User: The target is a DUF7674 domain-containing protein from Hyphomicrobiales: MISKNDMFDPMLAACPTFVPAWRAFLNHWEDSKEGLPYYLALQDLAHHLVEQLHAGETKHFEVVFDVVERWHCEGDQYVKEAATIGLLEGIQNVSLNRGIDPRRFEFWLKSESKRWWETLNRFWNGEDIPN

The starting binder is a nanobody: QVQLVESGGGLVQAGDSLRLSCAASGRTSDLLAMGWFRQAPGKERERVASIRMGNGGTDYADSVKGRFTISRDNAKRTLYLQMNTLKPEDTAVYYCAALSLSLSSYWGQGTQVTVSS

This is the structural model for those sequences.
């Protein structure tokens, strides 16, 4: 299983343009006694990917979203949660706050990540409420 | 399996405050997110407020920002919605909801909030 300590290494390989933001995150939190706040790094990643989509810089997105698929398939409970409400929901929220259609990301979502993406949409739209 | 039970609804006057509670029981350890939704007569269901279990992040509908606060008490396994400065437009059935890592959603029966002018 992929743990929170292992989840970012393959993402940094897939998305080298995120490395400066990741190094800044590590430097900012190096003195933290409570461990690294990985959800804040995922918020930074969501912003980065939305900026790249907006700029048309998506050549690496196939590999990026292969990593996200591995997080959903092979991650422990923390990694599965972080992939969903940290990254996928983060991408949706950042996109909407920027006036960008988050559905543009669906092109790259794989089987499990797409199921989570669709489940987030149904749940937050209230589509699952019993009549 | 998760069971959600709302309480605290009622009839109040505009400007009043009300606090809704949602008691969660069963297998709550794999919950991903919880939230409050509402449905007024003849209207679509809408999200009112949400909270994420993993990071505590919250979101609110624009119509309730600054007036409503979502919170939880992990020890009591209870989700709260503090509703201040209530308006007649807030009249609705309010539902507590939860989403789990198993892709299952859970919903309470709802509690009626009626705000008279």
């Amino acid at each position: 299983m992929i743990s929170k300590n292992d989840m970012f290494d393959p993402m940094l390989a897939a998305c080298p343009t995120f490395v400066p933001a990741w190094r800044a995150f590590l430097n900012h939190w190096e003195d933290s006694k409570e461990g690294l706040p990985y959800y804040l790094a995922l918020q930074d990643l969501a912003h980065h990917l939305v900026e790249q989509l907006h700029a048309g810089e998506t050549k690496h997105f196939e590999v990026v979203f292969d990593v996200v698929e591995r997080w959903h398939c092979e991650g422990d409970q923390y990694v599965k949660e972080a992939a969903t409400i940290g990254l996928l929901e983060g991408i949706q929220n950042v996109s909407l706050n920027r006036g960008i259609d988050p559905r543009r990301f669906e092109f790259w979502l794989k089987s499990e990540s797409k199921r989570w993406w669709e489940t987030l949409n149904r749940f937050w739209n209230g589509e699952d409420i019993p009549n | 399996q998760v069971q959600l039970v709302e309480s605290g609804g009622g009839l109040v006057q505009a400007g009043d405050s009300l606090r809704l509670s949602c008691a969660a029981s069963g297998r709550t350890s794999d919950l991903l997110a919880m939230g409050w939704f509402r449905q007024a007569p003849g209207k679509e269901r809408e999200r009112v407020a949400s909270i994420r279990m993993g990071n505590g992040g919250t979101d609110y509908a624009d119509s309730v920002k600054g007036r409503f606060t979502i919170s939880r008490d992990n020890a009591k396994r209870t989700l709260y919605l503090q509703m201040n400065t209530l308006k007649p437009e807030d009249t609705a059935v309010y539902y507590c909801a939860a989403l789990s890592l198993s892709l299952s959603s859970y919903w309470g029966q709802g509690t009626q909030v009626t705000v008279s002018s």

Where do they meet?

Model: On a mostly helical surface of the target, including Tyr39, the stretch from Gln77 to Glu89, and another from Arg115 to Trp124 that leads into a loop around Ile129. The binder uses its CDR loops and part of its framework. Numbering is sequential along each chain and follows no antibody scheme. Every structure and binding outcome here is computed, not measured.

User: Taking each mutant against the incumbent, the best design so far, how does leucine 99 to arginine affect recognition of the target?

Model: Predicted recognition suffers badly. Leu99, in CDR3, lies against the target's Thr119 and Phe123, whereas the arginine mutant has no reliable docked position. A long, charged side chain probably suits this largely nonpolar spot poorly.

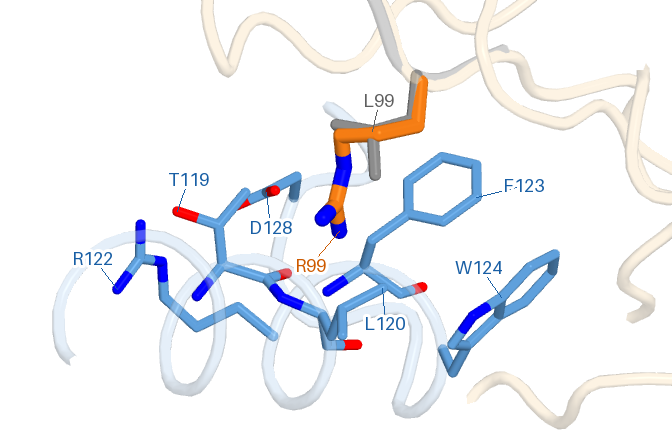
Leucine 99 to arginine, overlaid on the earlier pose near Thr119 and Phe123, with the old side chain gray, the new one orange and target residues blue. In every panel, a dashed line is a polar contact in that particular model; the discussion ignores those that don't recur across predictions.

User: Is asparagine 55 to tyrosine a favourable change?

Model: Yes, strongly favourable in the prediction, and this mutant becomes the incumbent. In CDR2, Asn55 meets only the target's Tyr39, while tyrosine also reaches Ile85. The ring plausibly covers more nonpolar surface, outweighing a lost contact between binder Leu32 and target Thr84.

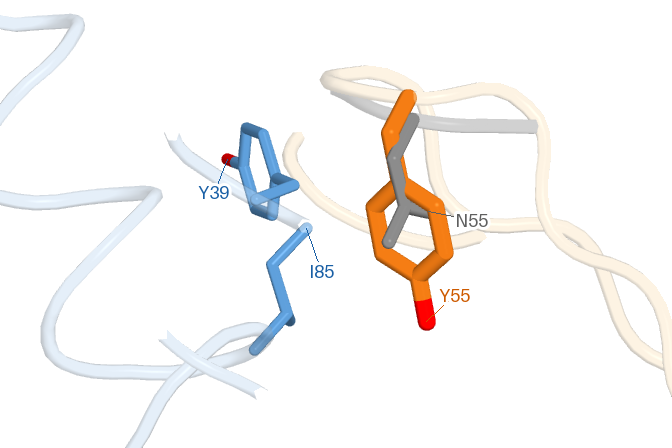
Asparagine 55 to tyrosine, with target Tyr39 and Ile85.

User: If the incumbent acquires alanine 97 to tyrosine, which way does binding move?

Model: Sharply downward, by the prediction. Ala97, at the base of CDR3, rests against the target's Phe123, and with tyrosine no dependable complex emerges. There is probably room for a methyl group but not for a ring.

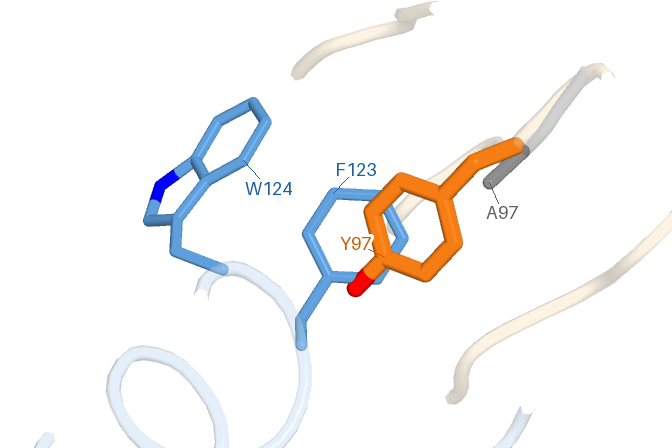
Alanine 97 to tyrosine, overlaid on the earlier pose near target Phe123 and Trp124.

User: Is the serine 50 to leucine mutant going to bind worse?

Model: Yes, it is predicted to be much worse. Both side chains at this CDR2 position touch the target's Trp124, but with leucine, binder Arg52 loses that ring and Arg45 loses its hydrogen bond to target Asn131. A new backbone hydrogen bond from binder Gly54 to target Glu81 does not compensate. The extra bulk may displace its neighbours.

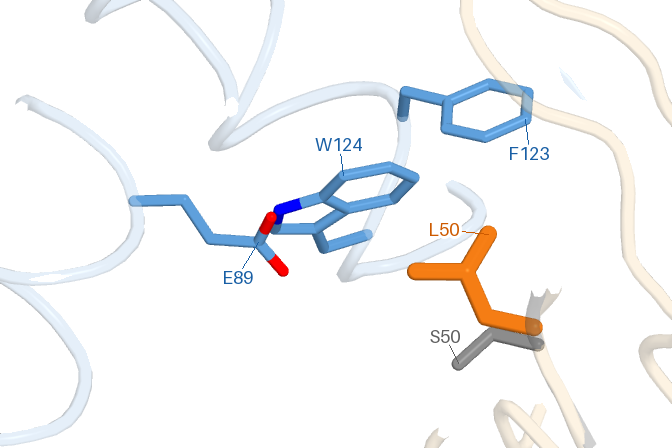
Serine 50 to leucine, with target Glu89, Phe123 and Trp124.

User: Should alanine 98 to lysine be considered a downgrade?

Model: Yes, a large predicted downgrade. Either residue at this CDR3 position only grazes the target's Phe123. However, binder Ser105 loses its contact with Phe123, and Ser29 its backbone hydrogen bond to target Gln77, so lysine may act indirectly by disturbing the loops.

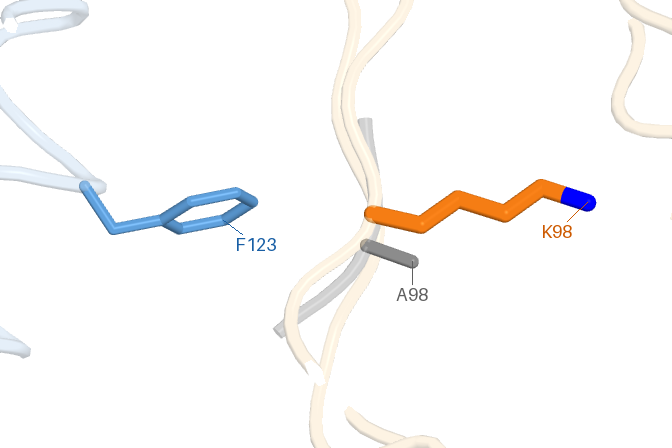
Alanine 98 to lysine, with target Phe123.

User: What does leucine 99 to serine do to recognition?

Model: Modelled recognition falls steeply. Leucine's fit against the target's Thr119 and Phe123 gives way to a complex with no trustworthy arrangement. Since small, polar serine fares as poorly as long, charged arginine, the position seems to need leucine's hydrophobic bulk.

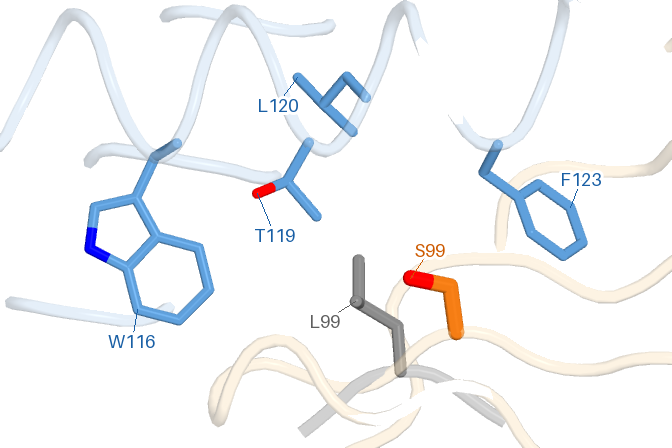
Leucine 99 to serine, with target Trp116, Thr119, Leu120 and Phe123.

User: Would leucine 103 to glycine be favourable?

Model: Yes, it is predicted to be favourable, and the new incumbent keeps it alongside Tyr55. Leu103, in CDR3, presses against the target's Arg115, Trp116 and Thr119, which glycine merely brushes. Losing contact does not itself explain a gain, but glycine may relieve crowding or let the loop turn more easily.

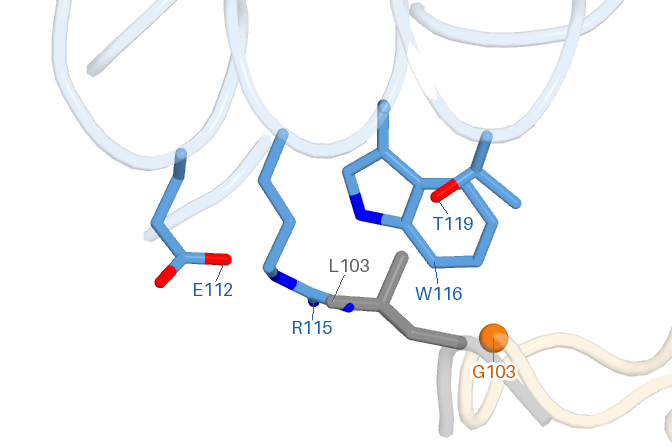
Leucine 103 to glycine, with target Arg115, Trp116 and Thr119.

User: Suppose the incumbent then takes glycine 103 to isoleucine. Where does binding go?

Model: Downward, the prediction says. Isoleucine restores close contact with the target's Arg115, Trp116 and Thr119, and binder Leu99 reaches Trp116 too. Both leucine and isoleucine thus touch more yet trail glycine, suggesting that space or flexibility matters more here than hydrophobic contact.

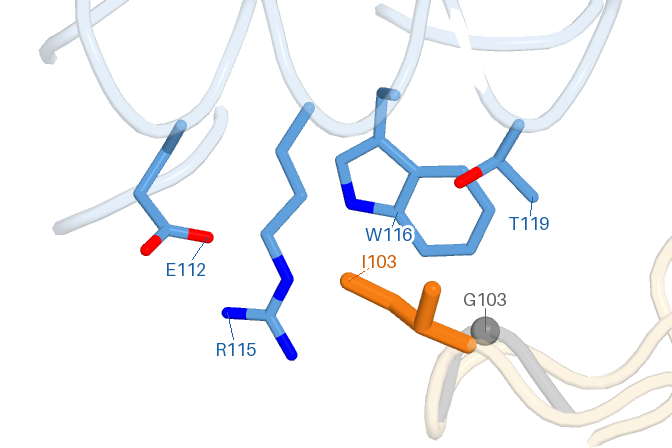
Glycine 103 to isoleucine, with target Arg115, Trp116 and Thr119.

User: Will arginine 52 to proline bind worse?

Model: Yes, far worse in the model. Arg52, in CDR2, lies along the target's Ile85 and Trp124 and forms a salt bridge with Glu89. Proline keeps only a faint touch on Ile85, and contacts shift elsewhere, with binder Tyr55 also leaving Ile85. Lost charge, lost reach and a constrained backbone could all contribute.

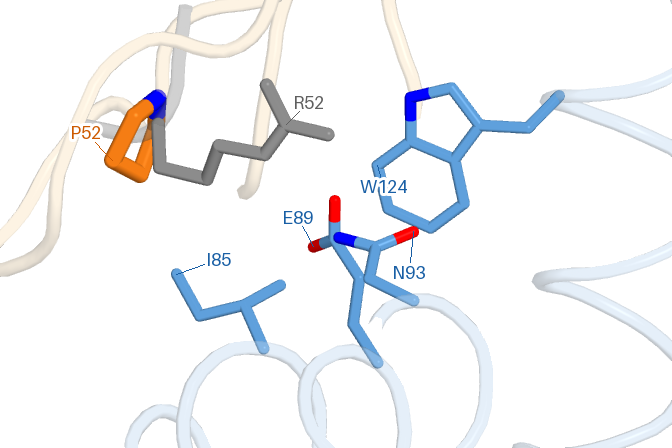
Arginine 52 to proline, with target Ile85, Glu89 and Trp124.

User: Does glycine 54 to valine count as a downgrade?

Model: Yes, the computed drop is large. Gly54, in CDR2, skims the target's Tyr39, Glu81 and Ile85. Valine sits firmly against Tyr39 and Glu81, but binder Arg52 loses target Trp124 and Leu99 loses target Thr119. A branched side chain may wedge the surfaces apart or strain the turn.

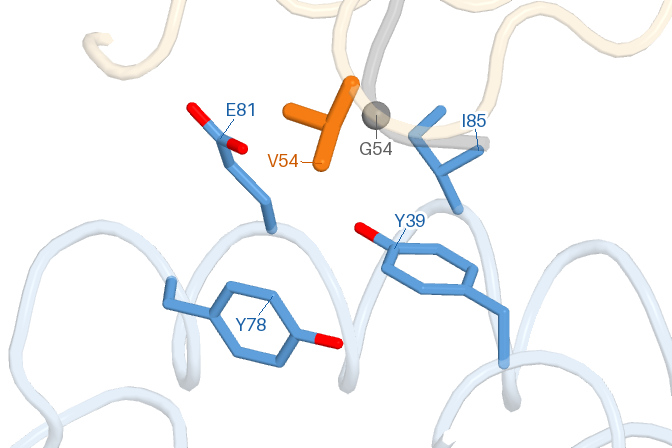
Glycine 54 to valine, with target Tyr39, Glu81 and Ile85.

User: How does recognition respond to methionine 34 to isoleucine?

Model: It is expected to suffer greatly. Met34, in CDR1, is only just within reach of the target's Trp124, and isoleucine has no consistent target contact. Among other shifts, binder Phe37 and Arg45 lose interactions with target Ile129, and Ser29 loses its hydrogen bond to Gln77. This position usually faces a nanobody's core, so altered internal packing may be responsible.

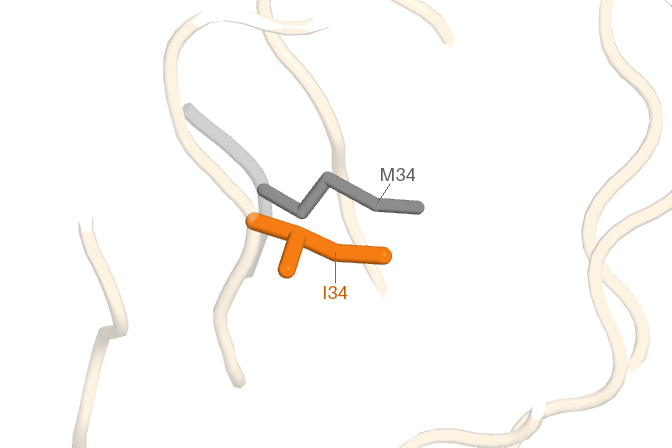
Methionine 34 to isoleucine, with no target residue near enough to draw.

User: Is leucine 32 to histidine favourable for binding?

Model: No, it is predicted to be very unfavourable. In the incumbent, Leu32 of CDR1 nestles against the target's Glu81 and Trp116, while the histidine mutant cannot be placed with confidence. A flat, polar ring probably fits poorly where an aliphatic side chain sits.

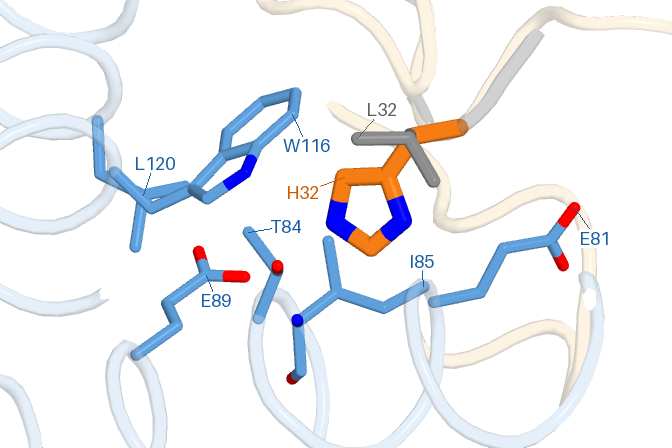
Leucine 32 to histidine, overlaid on the earlier pose near target Glu81, Ile85 and Trp116.

User: With tyrosine 55 to histidine, which direction would binding take?

Model: Downward, according to the model. Histidine still meets the target's Tyr39 and Ile85, though binder Arg45 loses contact with target Gly126 some distance away. With asparagine also behind tyrosine, the larger, more hydrophobic ring appears to cover this patch best.

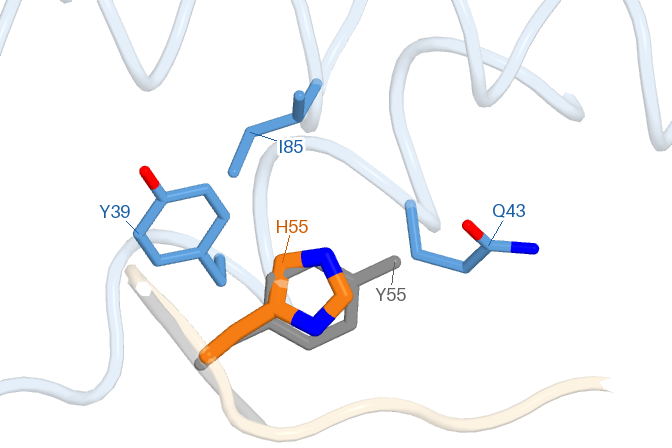
Tyrosine 55 to histidine, with target Tyr39, Gln43 and Ile85.

User: Does the leucine 101 to methionine mutant bind worse?

Model: No, predicted binding is about equal, and the incumbent stays. Leu101, in CDR3, touches the target's Gln77, Lys80 and Glu81, and methionine keeps Lys80 and Glu81. Binder Leu32 gains target Ile85, while Ser29 loses its hydrogen bond to Gln77. These similarly sized nonpolar side chains seem interchangeable here.

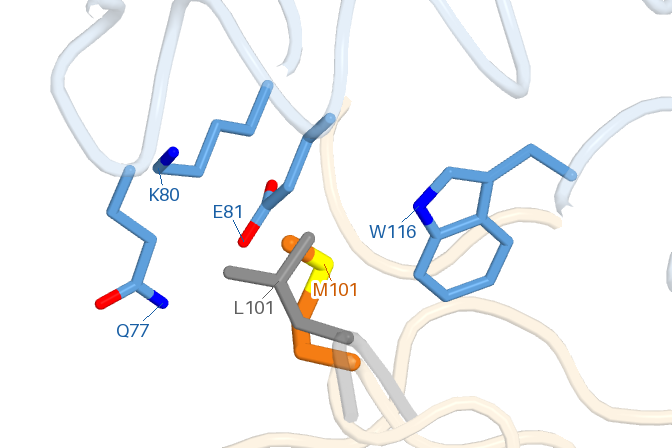
Leucine 101 to methionine, with target Gln77, Lys80 and Glu81.

User: Would you class leucine 32 to isoleucine as a downgrade?

Model: No, it is a predicted upgrade, and it joins Tyr55 and Gly103 in the incumbent. Isoleucine keeps leucine's contacts with the target's Glu81 and Trp116 and adds Ile85, while the backbone of binder Gly54 gains a hydrogen bond to Glu81. Unlike histidine, it preserves the aliphatic character, and its different branching may fit more snugly.

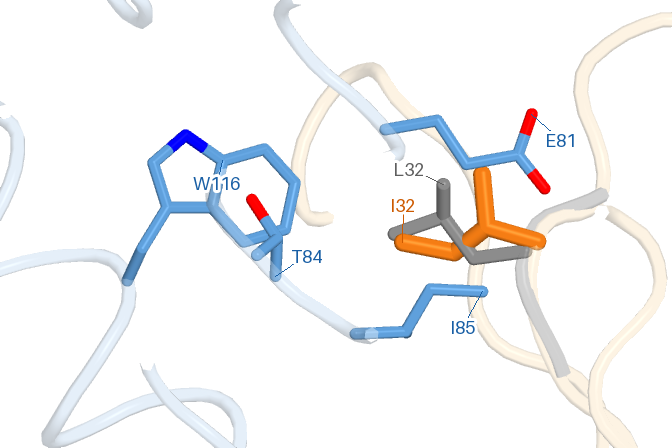
Leucine 32 to isoleucine, with target Glu81, Ile85 and Trp116.

User: What is the effect of alanine 33 to valine on recognition?

Model: Predicted recognition is much poorer. Ala33, in CDR1, sits against the target's Trp124, and valine reaches Phe123 as well. Binder Arg45 gains a hydrogen bond to target Asn131, but binder Asp59 comes close to the target's similarly negative Glu89. Crowding at the aromatic rings and charge repulsion may outweigh the added contacts.

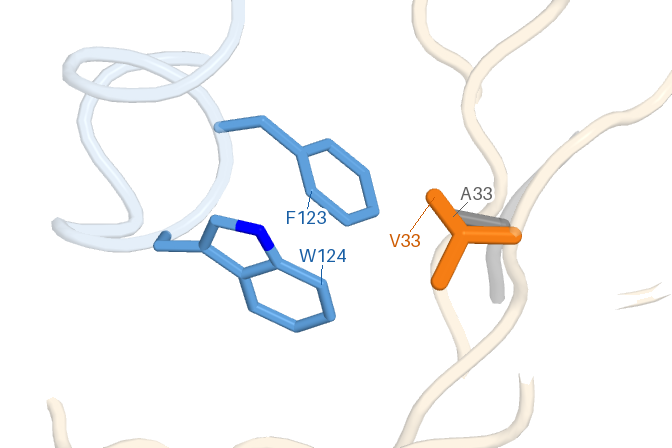
Alanine 33 to valine, with target Phe123 and Trp124.

User: Which design comes out best overall?

Model: The one combining leucine 32 to isoleucine, asparagine 55 to tyrosine and leucine 103 to glycine. It is predicted to bind far better than the starting nanobody, with a confidently modelled interface.

Its sequence is: QVQLVESGGGLVQAGDSLRLSCAASGRTSDLIAMGWFRQAPGKERERVASIRMGYGGTDYADSVKGRFTISRDNAKRTLYLQMNTLKPEDTAVYYCAALSLSGSSYWGQGTQVTVSS

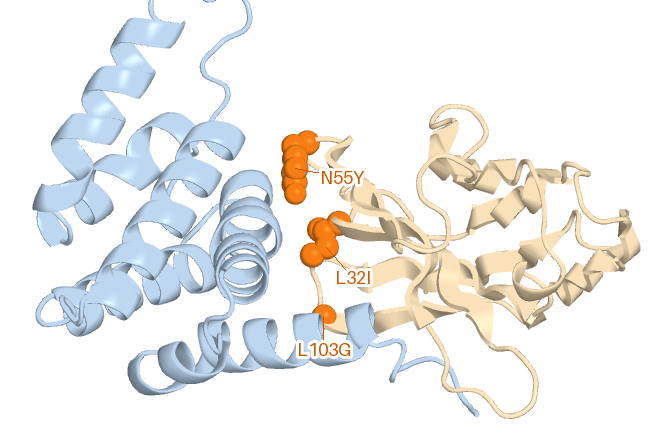
The whole final complex, with the target pale blue, the binder pale orange and the side chains that differ from the start as orange spheres.

User: What does this target want from a binder?

Model: The predictions favour a close fit around the target's Phe123 and Trp124, with small side chains at binder positions 33, 50 and 97 and a hydrophobic leucine at 99. Around the target's Ile85, they favour isoleucine at binder position 32, tyrosine's broad ring at 55, and Arg52, which also pairs with target Glu89. Binder position 101 accepts leucine or methionine.

The modelled interface also includes the binder's Phe37, Arg45, Tyr95 and Trp107 around target Ile129, and a hydrogen bond from binder Ser105 to target Asp128, although no substitution tests these directly.

The predictions favour glycine at binder positions 54 and 103, and leaving Met34 and Ala98 alone despite their minimal contact. They argue against polar replacements at 32 and 99, proline at 52, and extra bulk at the small positions, where touching more of the target can still mean weaker predicted binding.